Editing a minibinder against a DUF2384 domain-containing protein

The target is a DUF2384 domain-containing protein from Comamonadaceae.

Target sequence: MDQAFRASGGIAGSDEVTALLRRHTDQPISVLARWIVDRDVLCFHWQSRSMLPLFQFDPHTLTPRQPVVAVLGELAPALSDWEIALWFARCNPWLDDAAPVDAIDVDQRAVYEAARVDRYLIHG

Starting binder sequence: SLERRLEVARWVVYQLLHNLGIPADEDDLEITTYVDKNGNIFGATAINEDGSRLLYVRLDLDSNVKYSTRPEDVEKILQ

Backbone model:
């Protein structure tokens, strides 16, 4: 999992994310808890820690990136956070074998459409 | 979902204990979670293996996390 996101900024522990959020809010735990409950962000258990891929955050505001949130909305009814993270990391035939994590900055519409297709195929 | 809210409540307990500098081992903690009948307010109580209560937490999805290490604050938190 770590290597899968290395080129896109890596994954961070939830303790590291809350520490960064303190620059932007007095309530980092509440903010992150709401995002996780609402599935606005991916948060999965890995090596006894809660981990978040950093590509999903705007690096300036540290808020969930809307193109990613839209993809999560499509995939969340069918997939766990772990499975969605793998979906973002793996080459995707609908994206000319690019990984969604790499394609989201180039063509967010194509990534969203790939997610819709894959959601449909996963739950057939 | 209910299960996701309960998992987040457990996560909040671990994050708060870490931030407070309270040593807590996952194997040594009993975390009891709860949700109100409307599903909008939920929380957790963390108890050490020796029976000492470490933390009371309330989560309101629309507002801030409230917490205390003191049992006398439970009624105020759960309002």
């Amino acid at each position: 999992m770590d290597q899968a996101f290395r080129a896109s900024g890596g994954i961070a522990g939830s303790d590291e994310v809350t520490a960064l959020l303190r620059r932007h809010t007095d309530q980092p735990i509440s903010v992150l808890a709401r995002w996780i409950v609402d599935r606005d962000v991916l948060c999965f258990h890995w090596q006894s820690r809660s981990m978040l891929p950093l590509f999903q955050f705007d690096p300036h505001t540290l808020t969930p990136r809307q193109p990613v949130v839209a993809v999560l909305g499509e995939l969340a009814p069918a997939l766990s956070d772990w499975e969605i993270a793998l979906w973002f990391a793996r080459c995707n035939p609908w994206l000319d074998d690019a990984a969604p994590v790499d394609a989201i900055d180039v063509d967010q519409r194509a990534v969203y459409e790939a997610a819709r297709v894959d959601r449909y195929l996963i739950h057939g | 979902s209910l299960e996701r809210r309960l998992e987040v409540a457990r996560w909040v307990v671990y994050q708060l204990l870490h931030n407070l500098g309270i040593p807590a081992d996952e194997d040594d903690l009993e975390i009891t979670t709860y949700v109100d009948k409307n599903g909008n307010i939920f929380g957790a109580t963390a108890i050490n293996e020796d029976g000492s209560r470490l933390l009371y937490v309330r989560l309101d999805l629309d507002s801030n996390v409230k917490y205390s290490t003191r049992p006398e604050d439970v009624e105020k938190i759960l309002q």

All structures and binding outcomes here come from computation, not measurement.

Trial 1. In the starting binder, the first incumbent, Q15 hydrogen-bonds to target S14 and rests on target I29. Binder L61 meets target V37 and bonds through its backbone to target R34, while binder N64 touches target Q27. What follows from Q15->N, L61->K and N64->T?

Prediction: The modelled interaction gets weaker, and the variant cannot be placed reliably. The shorter amide may fall short of target S14, or lysine may suit target V37 poorly, but the edits cannot be separated.

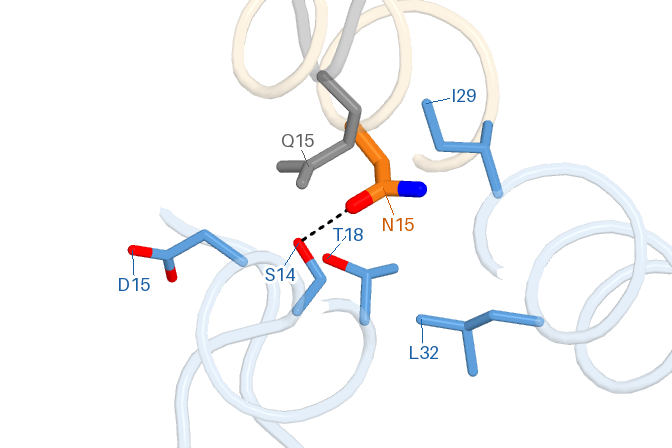
Q15->N, with the old side chain gray, the new one orange, and target S14, D15, T18, I29 and L32 blue. Dashes in these pictures mark polar contacts in a single prediction; the text goes by what most predictions agree on, which may be fewer bonds.

Trial 2. Binder L16, in the first helix, lies against target I29, and binder L59, in the third strand, grazes target A33. How do L16->P and L59->I fare?

Prediction: The calculation strongly disfavors them and finds no dependable binding arrangement. Proline lacks the backbone NH that a helix uses, so a distorted helix is a plausible cause.

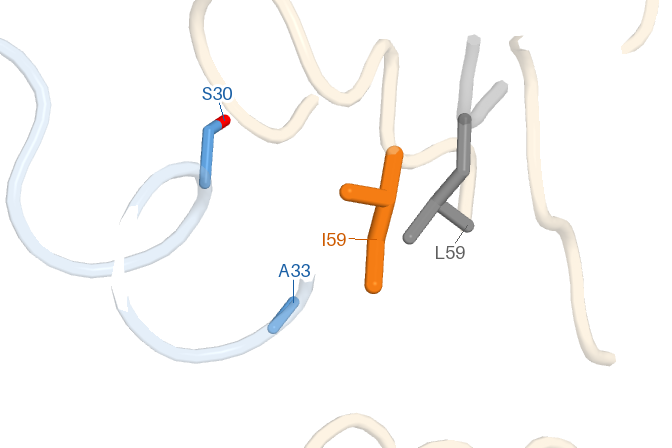
L59->I beside target S30 and A33.

Trial 3. Along the binder's first helix, V8 contacts target A33, I36 and V37, and V12 contacts target I29. Binder W11 hydrogen-bonds to target S14 and covers target T18, I29, L32 and A33. What do V8->F, W11->Q and V12->W do?

Prediction: The modelled interaction becomes much weaker, with no trustworthy placement. Large rings may crowd the spaces the valines fit, while glutamine brings a polar group to a mostly nonpolar patch.

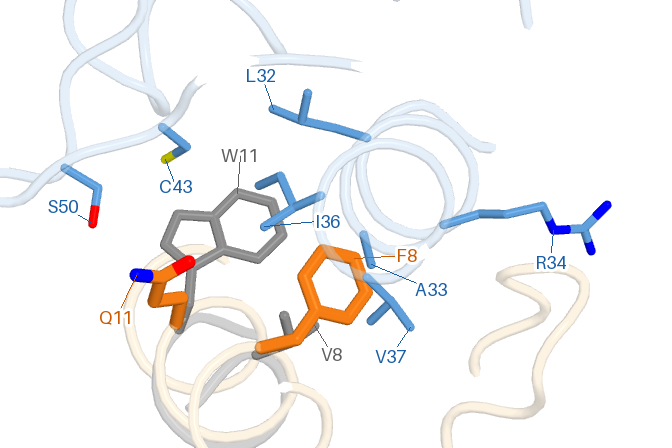
W11->Q and V8->F, overlaid on the earlier pose, near target L32, A33, I36 and V37.

Trial 4. Binder loop residue L61 touches target V37 and makes a backbone hydrogen bond to target R34. Binder R70, also in a loop, has no lasting target contact. What is the effect of L61->K with R70->N?

Prediction: The pair is heavily disfavored, and its position on the target is uncertain. Both variants carrying K61 lose, which suggests that a charge sits badly beside target V37, although neither isolates that edit.

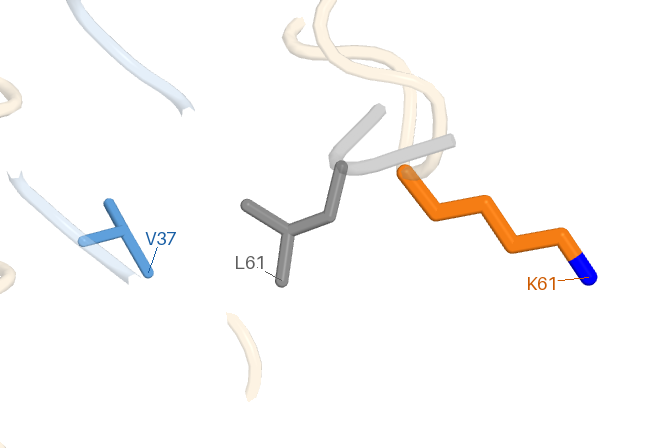
L61->K, overlaid on the earlier pose, with target V37.

Trial 5. Binder F42 and D60, in the second and third strands, make no consistent contact with the target. What happens with F42->L and D60->Y?

Prediction: The result is a weaker modelled interaction without a reliable pose. The contacts do not explain this, though a disturbance of the binder's own fold is possible.

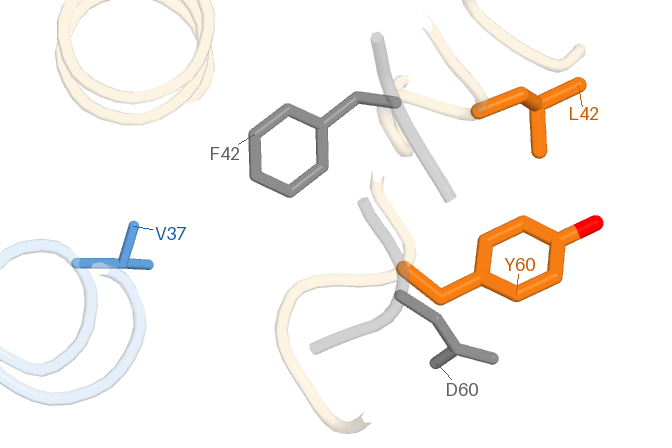
D60->Y and F42->L, with target V37.

Trial 6. Binder R4, in the first helix, forms a salt bridge with target D81, hydrogen-bonds to the backbone of target I36, and lies against target I36 and R39. Binder W11 spans the patch around target S14 and L32, and binder N64 touches target Q27. How does the calculation treat R4->L, W11->S and N64->L?

Prediction: It disfavors them by a wide margin and settles on no clear pose. Leucine cannot keep the salt bridge, and serine offers little nonpolar surface, so either loss could contribute.

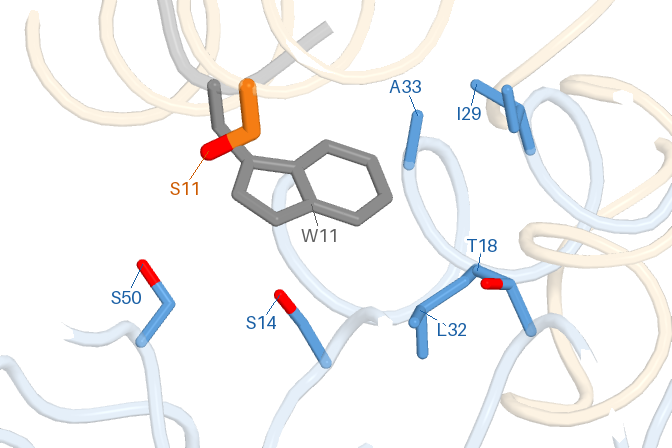
W11->S, overlaid on the earlier pose, among target S14, T18, I29, L32 and A33.

Trial 7. Binder S63, in the fourth strand, only brushes target S30 and R34. What does S63->F do?

Prediction: The modelled interaction gets stronger, and this variant becomes the incumbent. F63 settles against target S30, A33 and V37, probably burying nonpolar surface that serine leaves open. Nearby, binder L61 gives up its contacts, binder D62 meets target R34, and binder N64 trades target Q27 for a hydrogen bond to target S30. Binder R4 also reaches target V37.

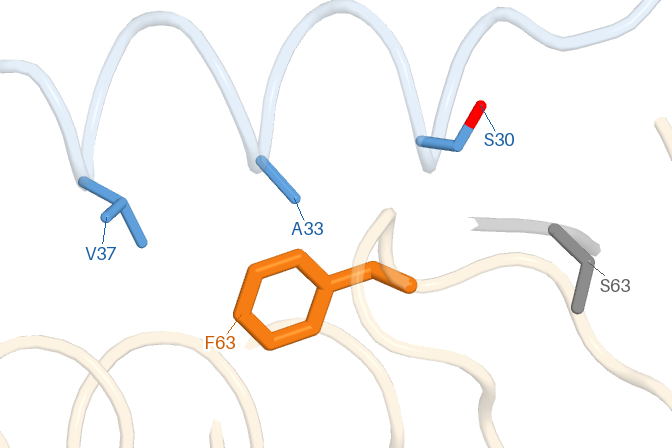
S63->F, with the old binder overlaid on the new pose, beside target S30, A33 and V37.

Trial 8. In this incumbent, binder loop residue E26 touches target H45 and hydrogen-bonds to target S50, while binder V65, in the fourth strand, has no persistent contact. What comes of E26->I and V65->I?

Prediction: The calculation favors the pair, and both edits carry forward. I65 lies against target I29 and S30, whereas I26 holds no steady contact in this model. At target S30, binder F63 exchanges packing for a backbone hydrogen bond, and binder N64 loses its bond. Extra nonpolar reach at position 65 may explain the gain, but neither edit is tested alone.

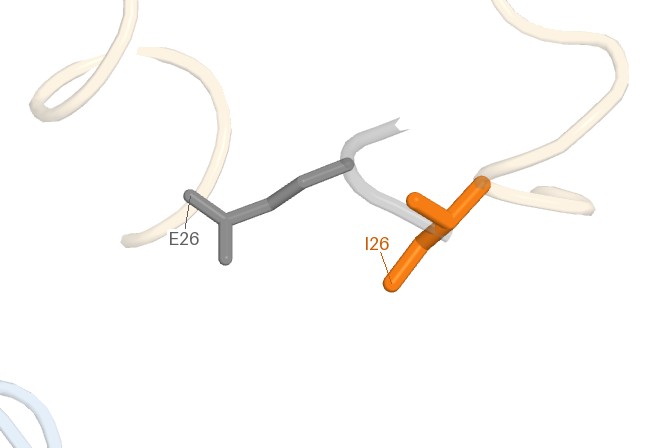
E26->I, with the old binder overlaid on the new pose and no target residue near enough to draw.

Trial 9. Binder E7, in the first helix, has no regular target partner. Binder W11 still bonds to target S14 and covers the adjoining patch. How do E7->F and W11->F compare with the incumbent?

Prediction: They make the modelled interaction far weaker and leave the pose unresolved. Phenylalanine cannot donate tryptophan's hydrogen bond, but the new ring at position 7 could also be responsible.

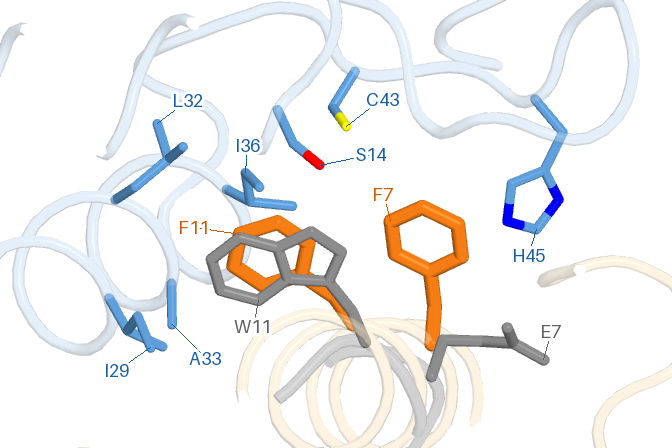
W11->F and E7->F near target S14, L32, I36, C43 and H45.

Trial 10. Binder W11 contacts target S14, T18, I29, L32 and A33. What does W11->F do by itself?

Prediction: It is disfavored by the calculation. F11 keeps those neighbors and adds target I36, but the hydrogen bond to target S14 disappears. A bulky, rigid ring may be a poor bargain here without that bond.

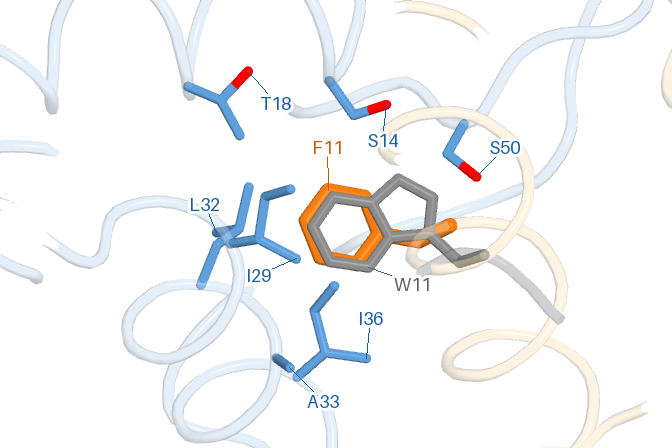
W11->F among target S14, T18, I29, L32, A33 and I36.

Trial 11. Binder R4 pairs with target D81, bonds to the backbone of target I36, and touches target I36, V37 and the like-charged R39. Binder N19, in the same helix, skims target I29. What changes with R4->K and N19->L?

Prediction: The modelled interaction is about the same, so the incumbent stays. K4 retains the salt bridge and packing against target I36 and V37, and L19 remains marginal. Losing the hydrogen bond may be offset by less repulsion from target R39.

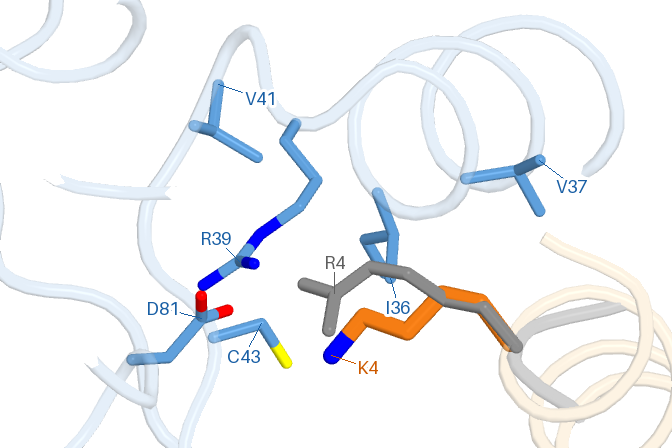
R4->K with target I36, V37, R39 and D81.

Trial 12. Binder L2 in the first helix, T32 in the first strand and L54 in the third all lack stable target contacts. What results from L2->K, T32->A and L54->T?

Prediction: The modelled interaction weakens. The new residues do not engage the target either, so the contacts offer no explanation. The edits may loosen the binder's internal packing.

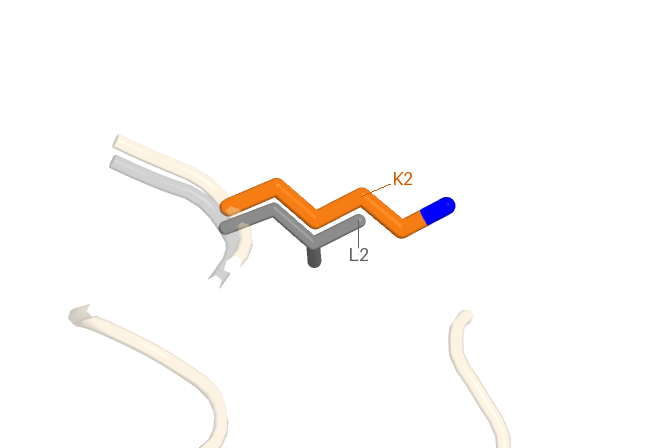
L2->K, with no target residue close enough to show.

Trial 13. Binder S1 and E30 sit in loops without sustained target contact, while binder W11 bonds to target S14 and covers target T18, I29, L32 and A33. How do S1->D, W11->L and E30->P fare?

Prediction: The calculation favors them, and all three enter the incumbent. D1 and P30 make no steady contact, and L11 only grazes target S14, L32, I36 and S50. However, binder Q15 gains packing against target S14 and a hydrogen bond to the backbone of target D15, which binder H18 now touches too. Leucine, nonpolar but smaller than either ring, may let the helix settle differently, though the other edits could share the credit.

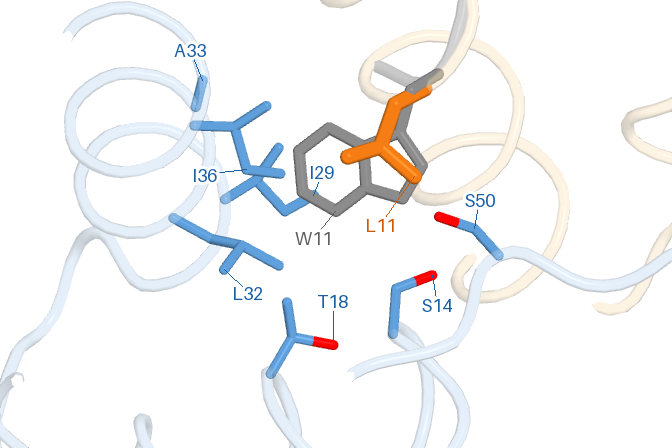
W11->L among target S14, T18, I29, L32, I36 and S50.

Trial 14. In the binder's first helix, R5 rests on target V37, and Y14 lightly touches target S14, S48 and R49. Binder F63 meets target A33, R34 and V37, with a backbone bond to target S30. What do R5->F, Y14->D and F63->M bring?

Prediction: The modelled interaction is much weaker. F5 and M63 preserve the old contacts, but D14 has none, and binder H18 leaves target D15. Repulsion between the new aspartate and target D15 is one possibility, and loss of the ring at position 63 is another.

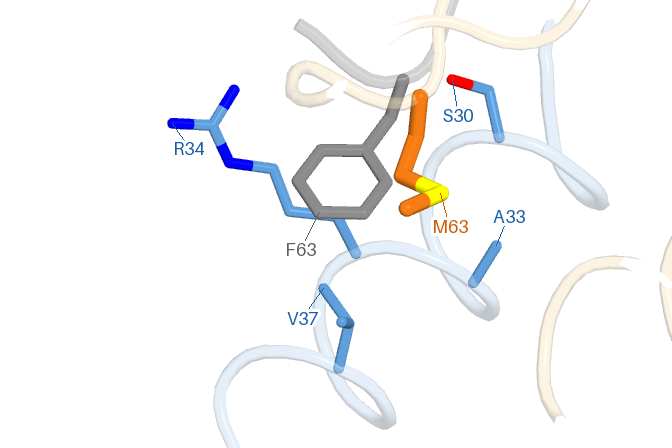
F63->M beside target S30, A33, R34 and V37.

Trial 15. Binder E7 still has no lasting contact with the target. What is the effect of E7->F alone?

Prediction: The calculation strongly disfavors it. F7 does reach target I36 and C43, while the contacts of binder D62, F63 and I65 with target S30 and R34 rearrange. The ring may push the binder out of its preferred seating, or the glutamate's charge may be useful. New contacts need not mean a better fit.

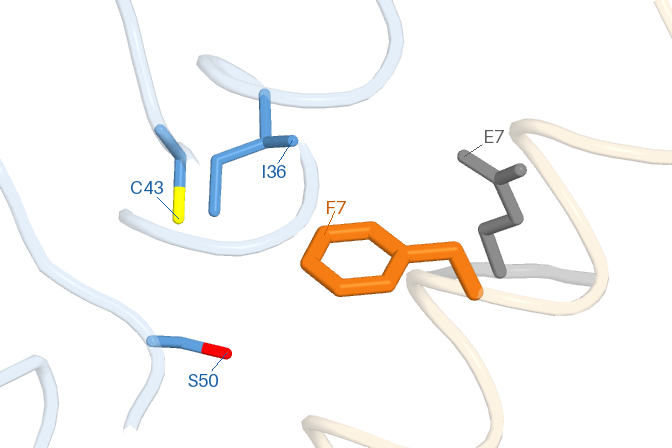
E7->F near target I36, C43 and S50.

Trial 16. Like binder E7, binder Y34 in the first strand has no steady target partner. What if E7->F is combined with Y34->K?

Prediction: The modelled interaction is weaker than the incumbent's. F7 again meets target I36 and C43, K34 finds no partner, and binder R4 loses touch with target V37. The ring is the likelier cause, since it also loses alone.

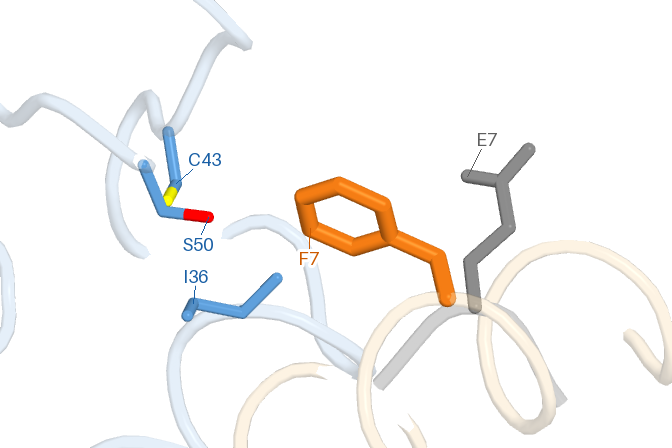
E7->F in this variant, with target I36, C43 and S50.

Trial 17. Binder R5 lies against target V37, and binder L11 makes glancing contact with target S14, L32, I36 and S50. What follows from R5->I and L11->T?

Prediction: The pair is sharply disfavored, and no credible pose emerges. Both new residues branch at the beta carbon, which may strain the helix, and threonine is also smaller and more polar than leucine.

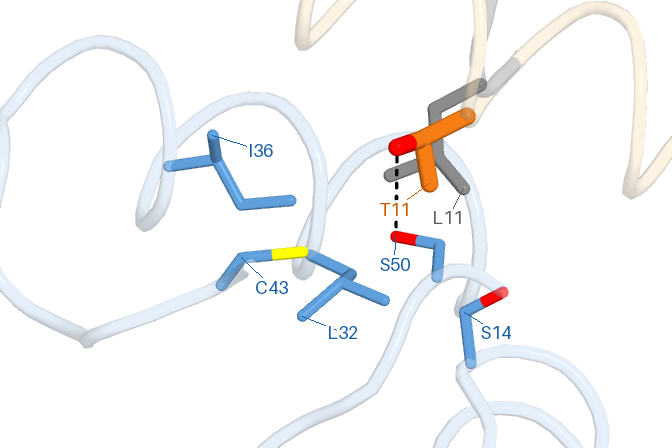
L11->T among target S14, L32, I36, C43 and S50.

The best design is the incumbent from trial 13, carrying S1->D, W11->L, E26->I, E30->P, S63->F and V65->I. Its modelled interaction is far stronger than the starting binder's, and its interface is predicted with confidence.

Final binder sequence: DLERRLEVARLVVYQLLHNLGIPADIDDLPITTYVDKNGNIFGATAINEDGSRLLYVRLDLDFNIKYSTRPEDVEKILQ

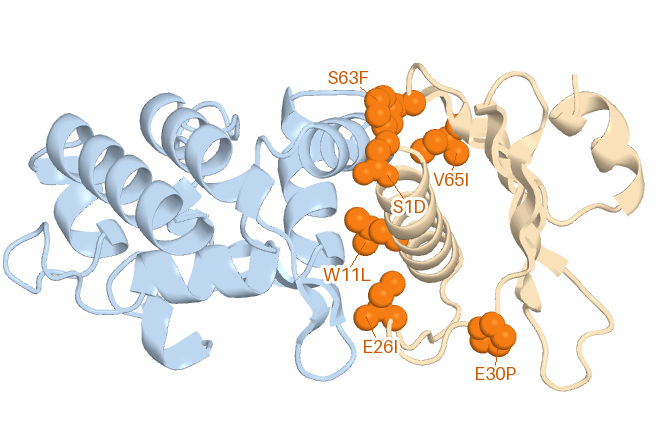
The final complex, with the target pale blue, the binder pale orange, and side chains that differ from the start as orange spheres.

The predictions favor a binder whose first helix lays modest nonpolar side chains, V8, V12 and L16, along target I29, A33, I36 and V37, with polar contacts on either side. At binder position 4, arginine or lysine pairs with target D81, while binder Q15 hydrogen-bonds to target S14, D15 and T18. At position 11 the best design has leucine. Tryptophan is workable there, phenylalanine is less favored than tryptophan, and every variant with a polar replacement loses heavily, always alongside other edits.

On the binder's fourth strand, the calculation favors phenylalanine at 63 against target A33 and V37, the only gain traced to a single edit, and the best design adds isoleucine at 65 against target I29. In the final model, the binder loop also contributes: D25 and D27 hydrogen-bond to target S48 and H45 respectively, and I26 now lies against target H45, S48 and R49.

The predictions argue most directly against phenylalanine at binder position 7. With less certainty, because the edits come in groups, they also discourage large rings at 8 and 12, aspartate at 14, proline at 16 and lysine at 61.